The starting design is a nanobody of 117 residues that sits against the bacterial enamine deaminase RidA, mainly through its CDR3 loop.

Target sequence: MYLAGQTALDAEGRIVPGDVVAQFERALSNLLTALRAAGGEPAQLATLTIYIVDMDDYRAHAREIGAVWRRLAGTRYPATSAVGVARLWDAEALVELQGTAVLPA

Starting nanobody: EVQLVESGGGLVQPGGSLRLSCVGSGRISRSASMGWYRQAPGQEPEFLARISRSGGTRYADSVKGRFTISRDLAKSTVYLQMDYLKPEDTAVYYCNAVVGVLGREAWGQGTQVTVSS

Residues are numbered sequentially along each chain, not by an antibody scheme. All structures here are predicted, and the outcomes are computed from them rather than measured.

The binder's Leu102 rests in a largely hydrophobic patch formed by the target's Phe24, Leu48, Ile50, Trp69, Tyr77, Pro78 and Thr80. Beside it, Val101 lies on the target's strands and Arg104 on its Tyr77. The remaining contacts run along a helical stretch rich in arginine. There the binder's Val98 touches Ala62 and Arg63, its Tyr37 hydrogen-bonds to Arg63, and its Glu105 forms a salt bridge with Arg70. The binder's Arg50 and Arg53 sit near like charges, the target's Arg63 and Arg59 respectively.

Each variant is built on the baseline, the best design up to that point, and compared with it. All mutations are in the binder.

The predicted outcome of A32N+V98I is a gain in binding to the target. In CDR1, Ala32 has no steady contact, whereas the longer Asn32 reaches the target's Ala62. In CDR3, Ile98 keeps valine's contacts with the target's Ala62 and Arg63 while adding a carbon. Either could improve the fit against the helix, and both enter the baseline.

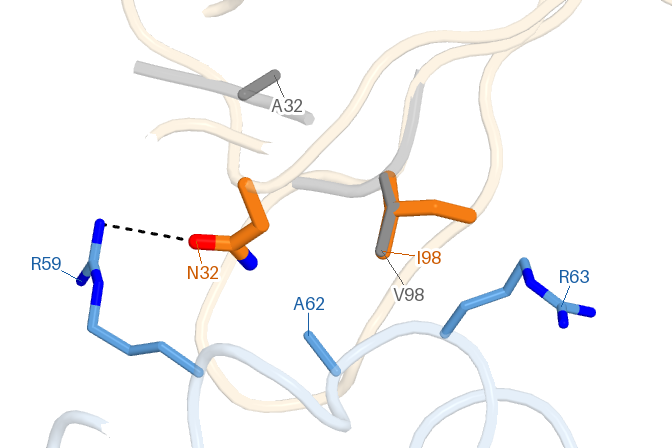
V98I and A32N near the target's Arg59, Ala62 and Arg63, with old side chains in gray, new ones in orange and target residues in blue. Only one of the repeated predictions is pictured each time, with dashes for its possible hydrogen bonds; only those that persist from model to model count as bonds in the text.

Once I98T+L102I+R104K is made, the modelled interaction is severely undermined. The variant has no reliable placement on the target, so its contacts cannot be read. Threonine brings polarity to a packing position, isoleucine reshapes the residue in the hydrophobic patch, and lysine lacks the flat guanidinium group that can suit a neighbor like the target's Tyr77. Any of these could contribute.

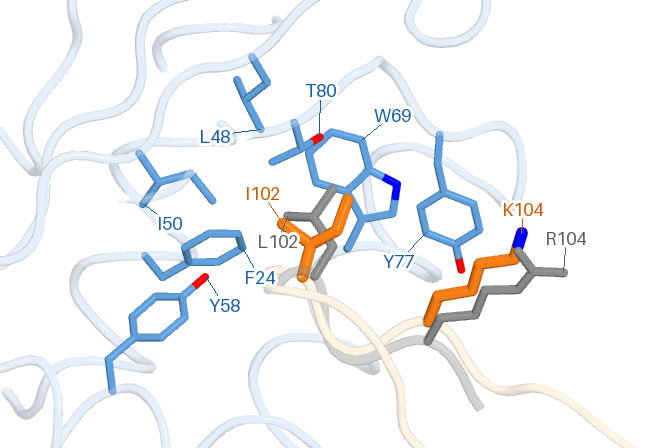
L102I and R104K with the target's Phe24, Leu48, Ile50, Tyr58, Trp69, Tyr77 and Thr80.

G103S is predicted to be an affinity-reducing change. Gly103 only grazes the target's Ala62, Gly66 and Arg70. Serine adds a hydrogen bond to the Ala62 backbone, but the binder's Ile98 loses Ala62 and its Arg50 loses Arg63. Even a small side chain here seems to shift the binder against the helix, costing more than the new bond returns.

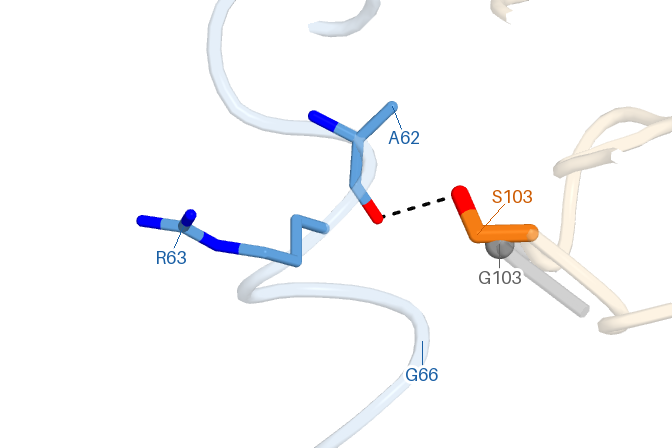
G103S beside the target's Ala62, Arg63 and Gly66.

N32D+I98A+L102I makes predicted binding much weaker, and no dependable complex emerges. The mutations add a charge next to the target's Ala62, shorten the side chain lying on its Ala62 and Arg63, and alter the branching in the hydrophobic patch. Lost packing is a plausible cause, though the effects cannot be separated.

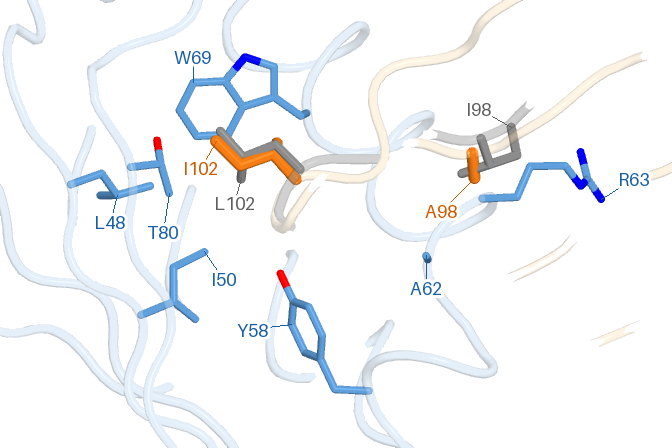
L102I and I98A with the target's Leu48, Ile50, Tyr58, Ala62, Arg63, Trp69 and Thr80.

The computed outcome of L102M+G103A is a large loss of binding. The model cannot settle on a bound arrangement. Methionine is hydrophobic but longer and more flexible than leucine, while alanine puts a methyl group where serine was already unfavorable. Either may disturb the seating of CDR3.

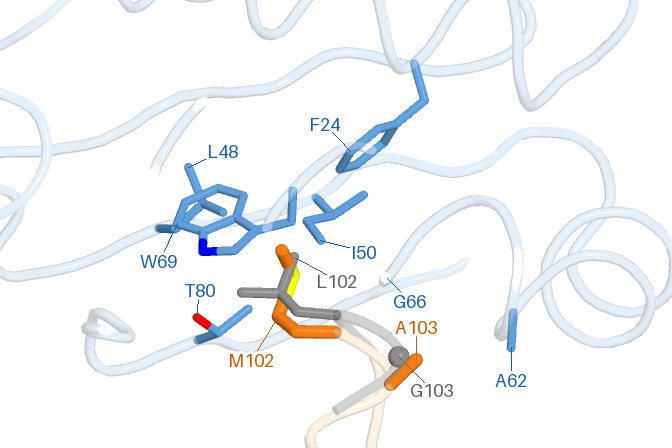
L102M and G103A with the target's Phe24, Leu48, Ile50, Ala62, Gly66, Trp69 and Thr80.

With L102I+E105Q, the predicted interaction is weakened. Ile102 retains only the target's Trp69 and Tyr77 out of the broad patch that leucine covers, perhaps because branching next to the backbone limits its reach. Gln105 still lies against the target's Arg70 but, being neutral, forms no salt bridge. Packing and charge pairing are lost together, so neither can take all the blame.

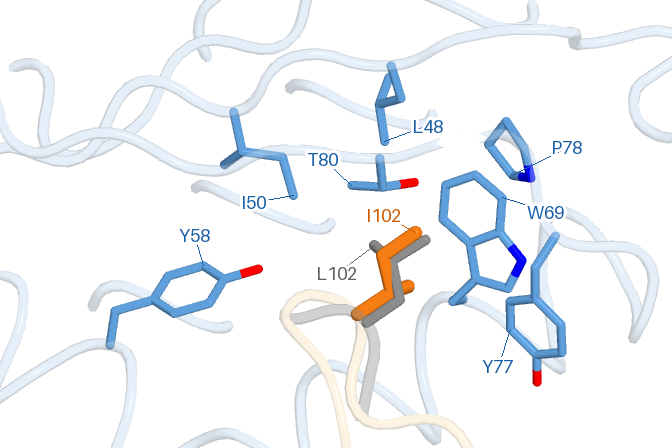
L102I among the target's Leu48, Ile50, Tyr58, Trp69, Tyr77, Pro78 and Thr80.

In the modelled complex, R53F+V101P is an affinity-enhancing change. In CDR2, Phe53 packs against the target's Arg59 as arginine did, without the like charge. Pro101 preserves valine's contacts with the target's Ile50, Thr80 and Ala82, along with the backbone hydrogen bond to its Tyr58. Relief of repulsion, a stiffer CDR3 or both could explain the gain. The pair is carried forward.

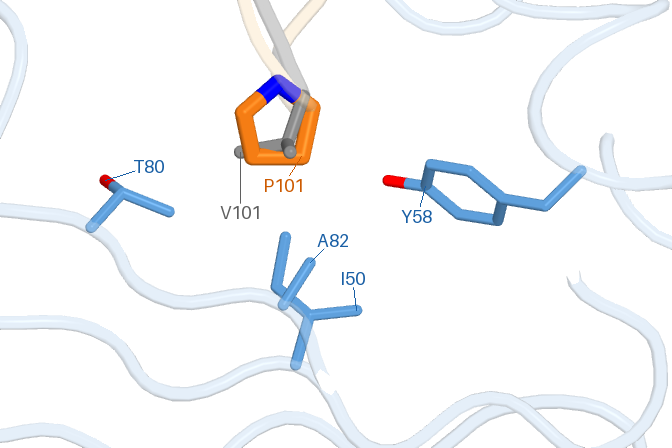
V101P with the target's Ile50, Tyr58, Thr80 and Ala82.

S31A+E105Y makes computed binding weaker. Ser31 hydrogen-bonds through the backbone to the target's Arg59, which Ala31 hardly reaches. Tyr105 lies along the target's Arg70 but cannot replace the salt bridge. The binder's Arg50 also loses its like-charge approach to Arg63, which apparently does not make up for the missing polar contacts.

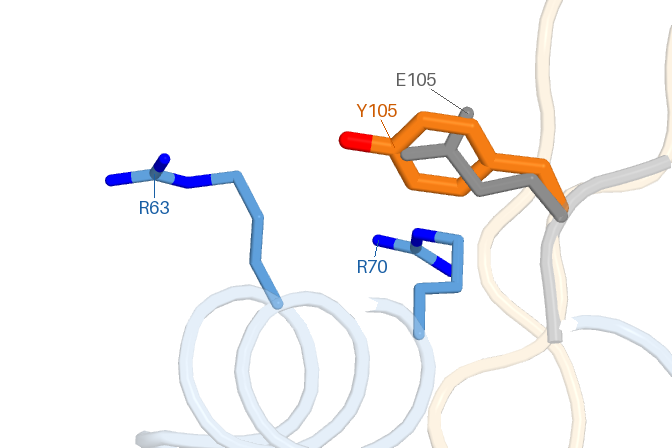
E105Y near the target's Arg63 and Arg70.

The predicted outcome of T57L is no real change in binding. Neither threonine nor leucine at this CDR2 position makes steady contact with the target, so the added hydrophobic surface has no evident partner. The baseline keeps Thr57.

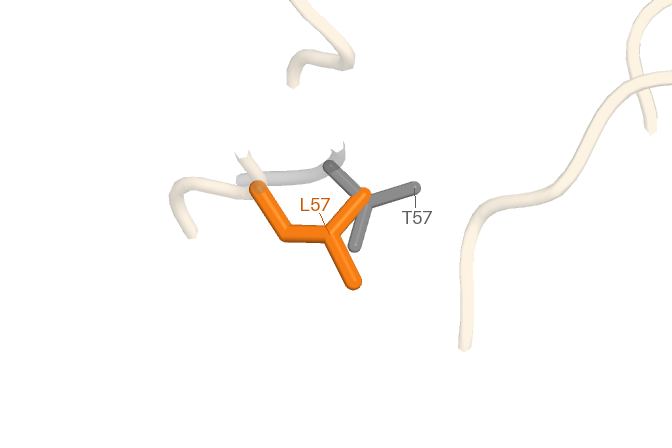
T57L, with no target residue close enough to be drawn.

Once S31D+F53W is made, the modelled interaction is about the same as in the baseline. Asp31 keeps the backbone hydrogen bond to the target's Arg59 without gaining a salt bridge, and Trp53 rests on Arg59 as phenylalanine does. The added charge and larger ring find no new partners, and neither is adopted.

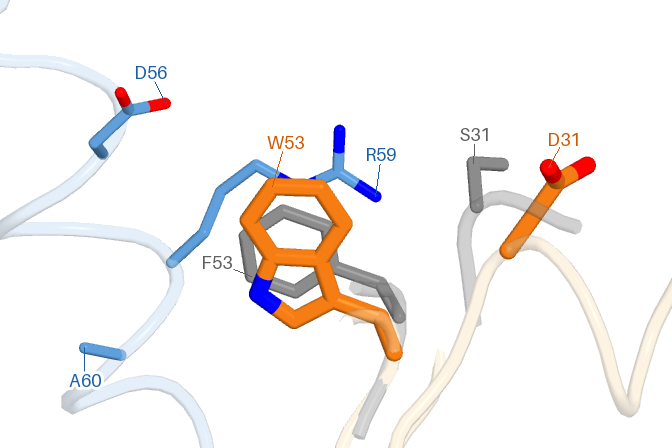
F53W and S31D near the target's Asp56, Arg59 and Ala60.

S31D+L102G+E105D is expected to reduce affinity sharply, and the binder's position on the target becomes uncertain. Glycine removes the whole side chain from the hydrophobic patch, and Asp105 offers the target's Arg70 a shorter reach than glutamate. Since Asp31 was tolerated alongside Trp53, the CDR3 mutations are the likelier cause.

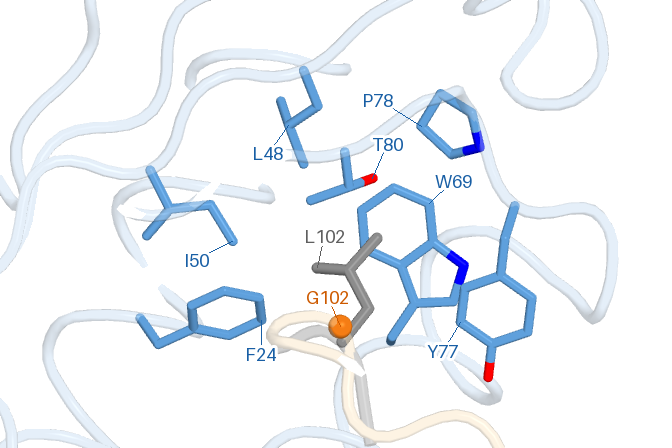
L102G with the target's Phe24, Leu48, Ile50, Trp69, Tyr77, Pro78 and Thr80.

R50H+F53P+L102P makes predicted binding weaker. His50 trades repulsion for a hydrogen bond with the target's Arg63, but Pro53 scarcely meets its Arg59. Pro102 holds only Phe24, Trp69 and Tyr77 of the target's patch. It takes over the backbone hydrogen bond to the target's Tyr58 from Pro101, which also loses the target's Ile50. The loop appears to reseat with poorer packing, masking any benefit from histidine.

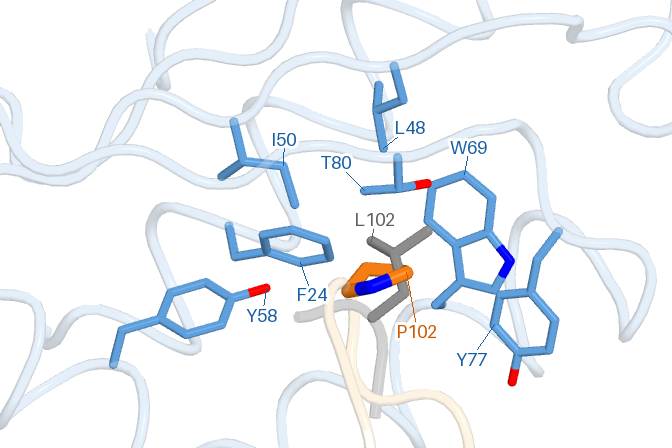
L102P with the target's Phe24, Leu48, Ile50, Tyr58, Trp69, Tyr77 and Thr80.

The computed outcome of S31D+L102Y+G103E is a steep loss of binding, with no trustworthy bound structure. Tyrosine may be too bulky for leucine's place. Glutamate might seem a match for the target's Arg70, but Gly103 bonds to that residue through the backbone, and there may be little room for a side chain.

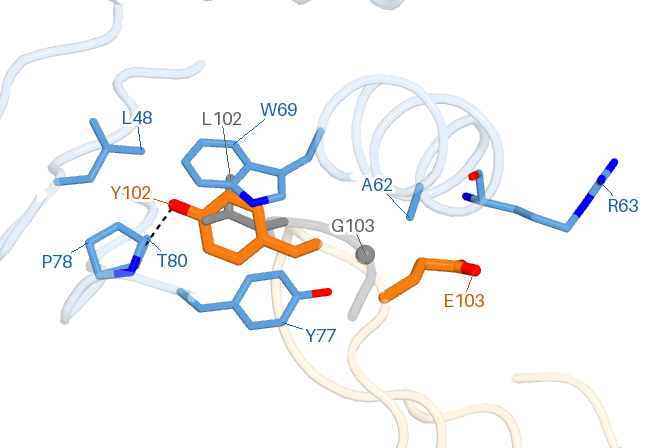
L102Y and G103E with the target's Leu48, Ala62, Arg63, Trp69, Tyr77, Pro78 and Thr80.

Once S31I is made, the predicted interaction is strengthened. Ile31 keeps the same backbone hydrogen bond to the target's Arg59, while the binder's Pro101 loses contact with the target's Ile50. These contacts do not explain the gain, although an effect on the shape of CDR1 is possible. Ile31 joins the baseline.

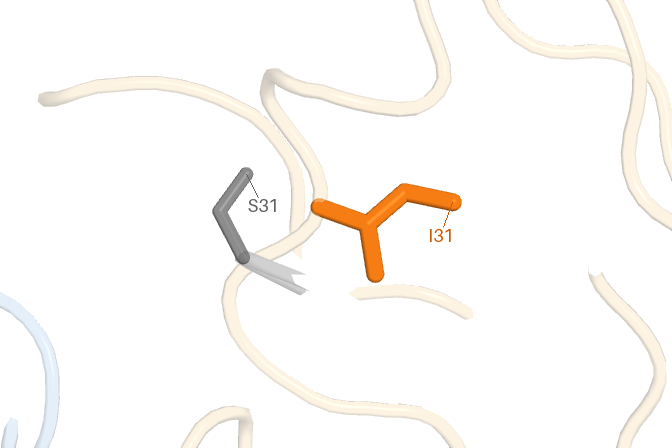
S31I, with the old binder laid onto the new pose and no target residue near enough to be drawn.

For the modelled complex, M34V+S54N+R104I is an affinity-enhancing change. Positions 34 and 54 have no steady target contact before or after. Ile104 packs against the target's Tyr77 as arginine did, while removing a positive charge from a loop that lies beside the target's Arg70. The binder's Glu105 regains its salt bridge to Arg70, which had lapsed in the baseline, though Leu102 loses the target's Phe24 and Ile50. Better charge matching may be responsible, but no mutation is tested alone. All three are kept.

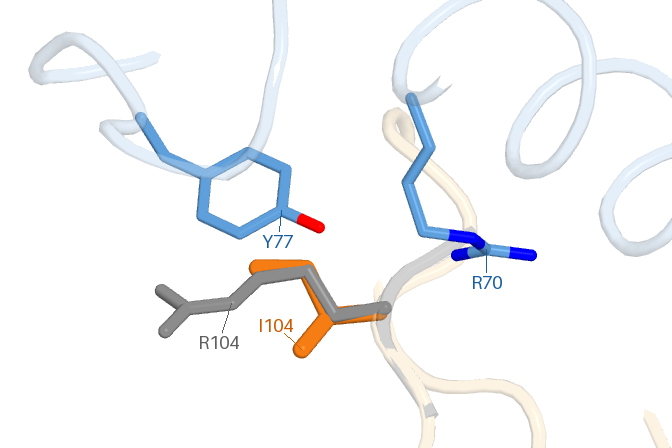
R104I beside the target's Arg70 and Tyr77.

G100V+L102Q+G103Q makes predicted binding far weaker and leaves the binder without a well-defined position. Gly100 only brushes the target's Ala62, and Gly103 bonds through the backbone to its Arg70. Replacing both may crowd or reshape the loop, while Gln102 brings a polar amide to the hydrophobic patch.

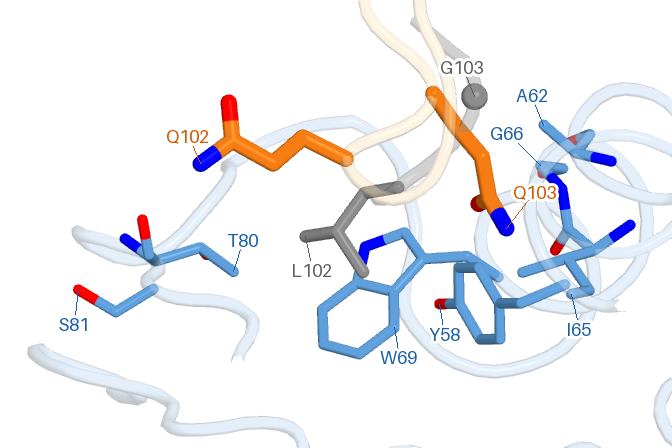
L102Q and G103Q, with the variant laid onto the earlier design's pose, near the target's Tyr58, Ala62, Ile65, Gly66, Trp69, Thr80 and Ser81.

The predicted outcome of I31D+F53W+R58D is a large loss of binding. Asp31 retains the backbone hydrogen bond to the target's Arg59, but the binder's Asn32 loses its own hydrogen bond to Arg59 and its contact with Ala62. Phe53 by now spans the target's Asp56, Arg59 and Ala60, whereas Trp53 touches only Arg59. The binder's Asp58 removes a like charge near the target's Arg63 without pairing with it. A looser hold on the helix probably outweighs that relief.

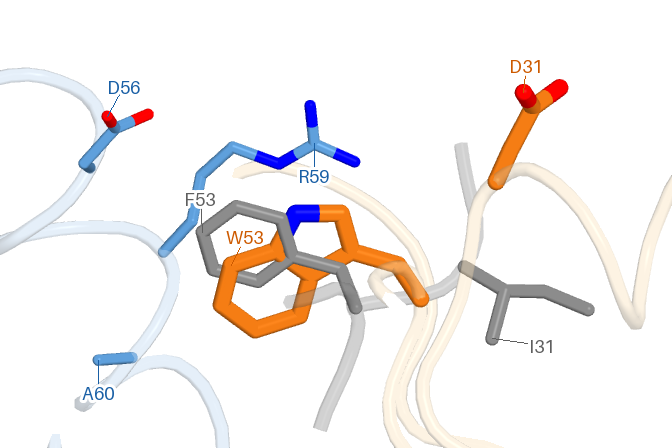
F53W and I31D with the target's Asp56, Arg59 and Ala60.

Once I31D+S33A is made, the modelled interaction is badly undermined. Position 33 has no steady contact as serine or alanine, and Asp31 keeps the backbone bond to the target's Arg59. The binder's Asn32 again loses its hydrogen bond to Arg59, and its Arg58 no longer sits close to the target's Arg63. Aspartate was tolerated in place of Ser31 earlier, so the cost may lie in giving up isoleucine and the CDR1 arrangement it supports, though S33A could contribute.

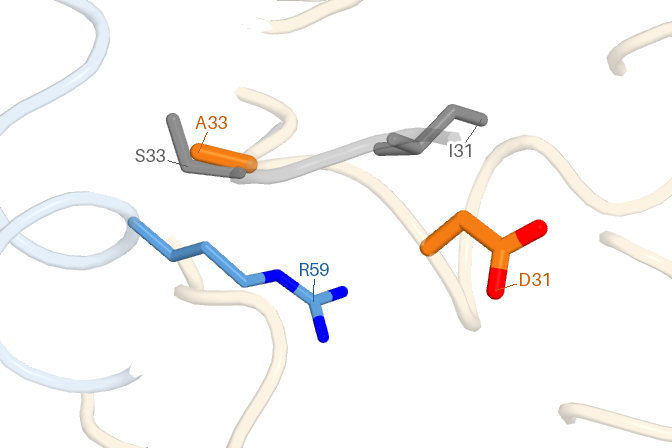
I31D and S33A near the target's Arg59.

The best design overall carries S31I+A32N+M34V+R53F+S54N+V98I+V101P+R104I. It is predicted to bind far better than the start, and its interface is modelled with confidence.

Final nanobody: EVQLVESGGGLVQPGGSLRLSCVGSGRISRINSVGWYRQAPGQEPEFLARISFNGGTRYADSVKGRFTISRDLAKSTVYLQMDYLKPEDTAVYYCNAIVGPLGIEAWGQGTQVTVSS

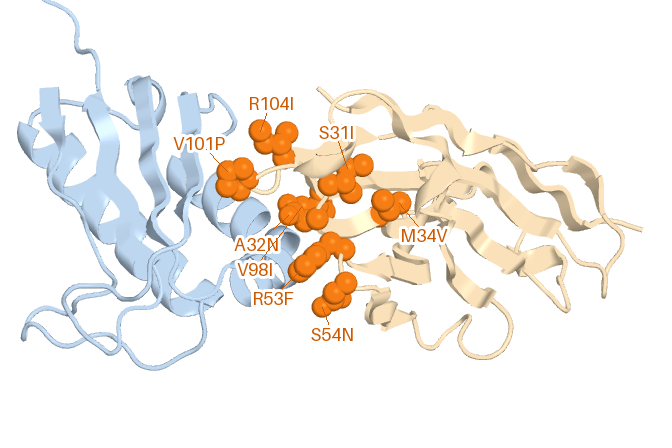
The whole final complex, with the target in pale blue, the binder in pale orange and the side chains that differ from the start as orange spheres.

Against this target, the predictions favor a CDR3 that places Leu102 on the patch formed by the target's Leu48, Trp69, Tyr77, Pro78 and Thr80. Every variant replacing that leucine fares worse, although each carries other mutations too. The neighboring binder positions favor glycine at 103, where even serine alone is unfavorable, and glutamate at 105 to pair with the target's Arg70. The best design also has compact nonpolar side chains nearby: Ile98 on the target's Ala62 and Arg63, Pro101 on its Ala82 and Ile104 on its Tyr77.

Around the target's Arg59, the predictions favor uncharged binder residues: isoleucine at 31, a hydrogen-bonding asparagine at 32 and phenylalanine at 53. They argue against reshaping Leu102, adding a side chain at 103 or giving up the salt bridge at 105. They also give no support to adding acids simply because the target is rich in arginine, since no variant that introduces one improves on its baseline.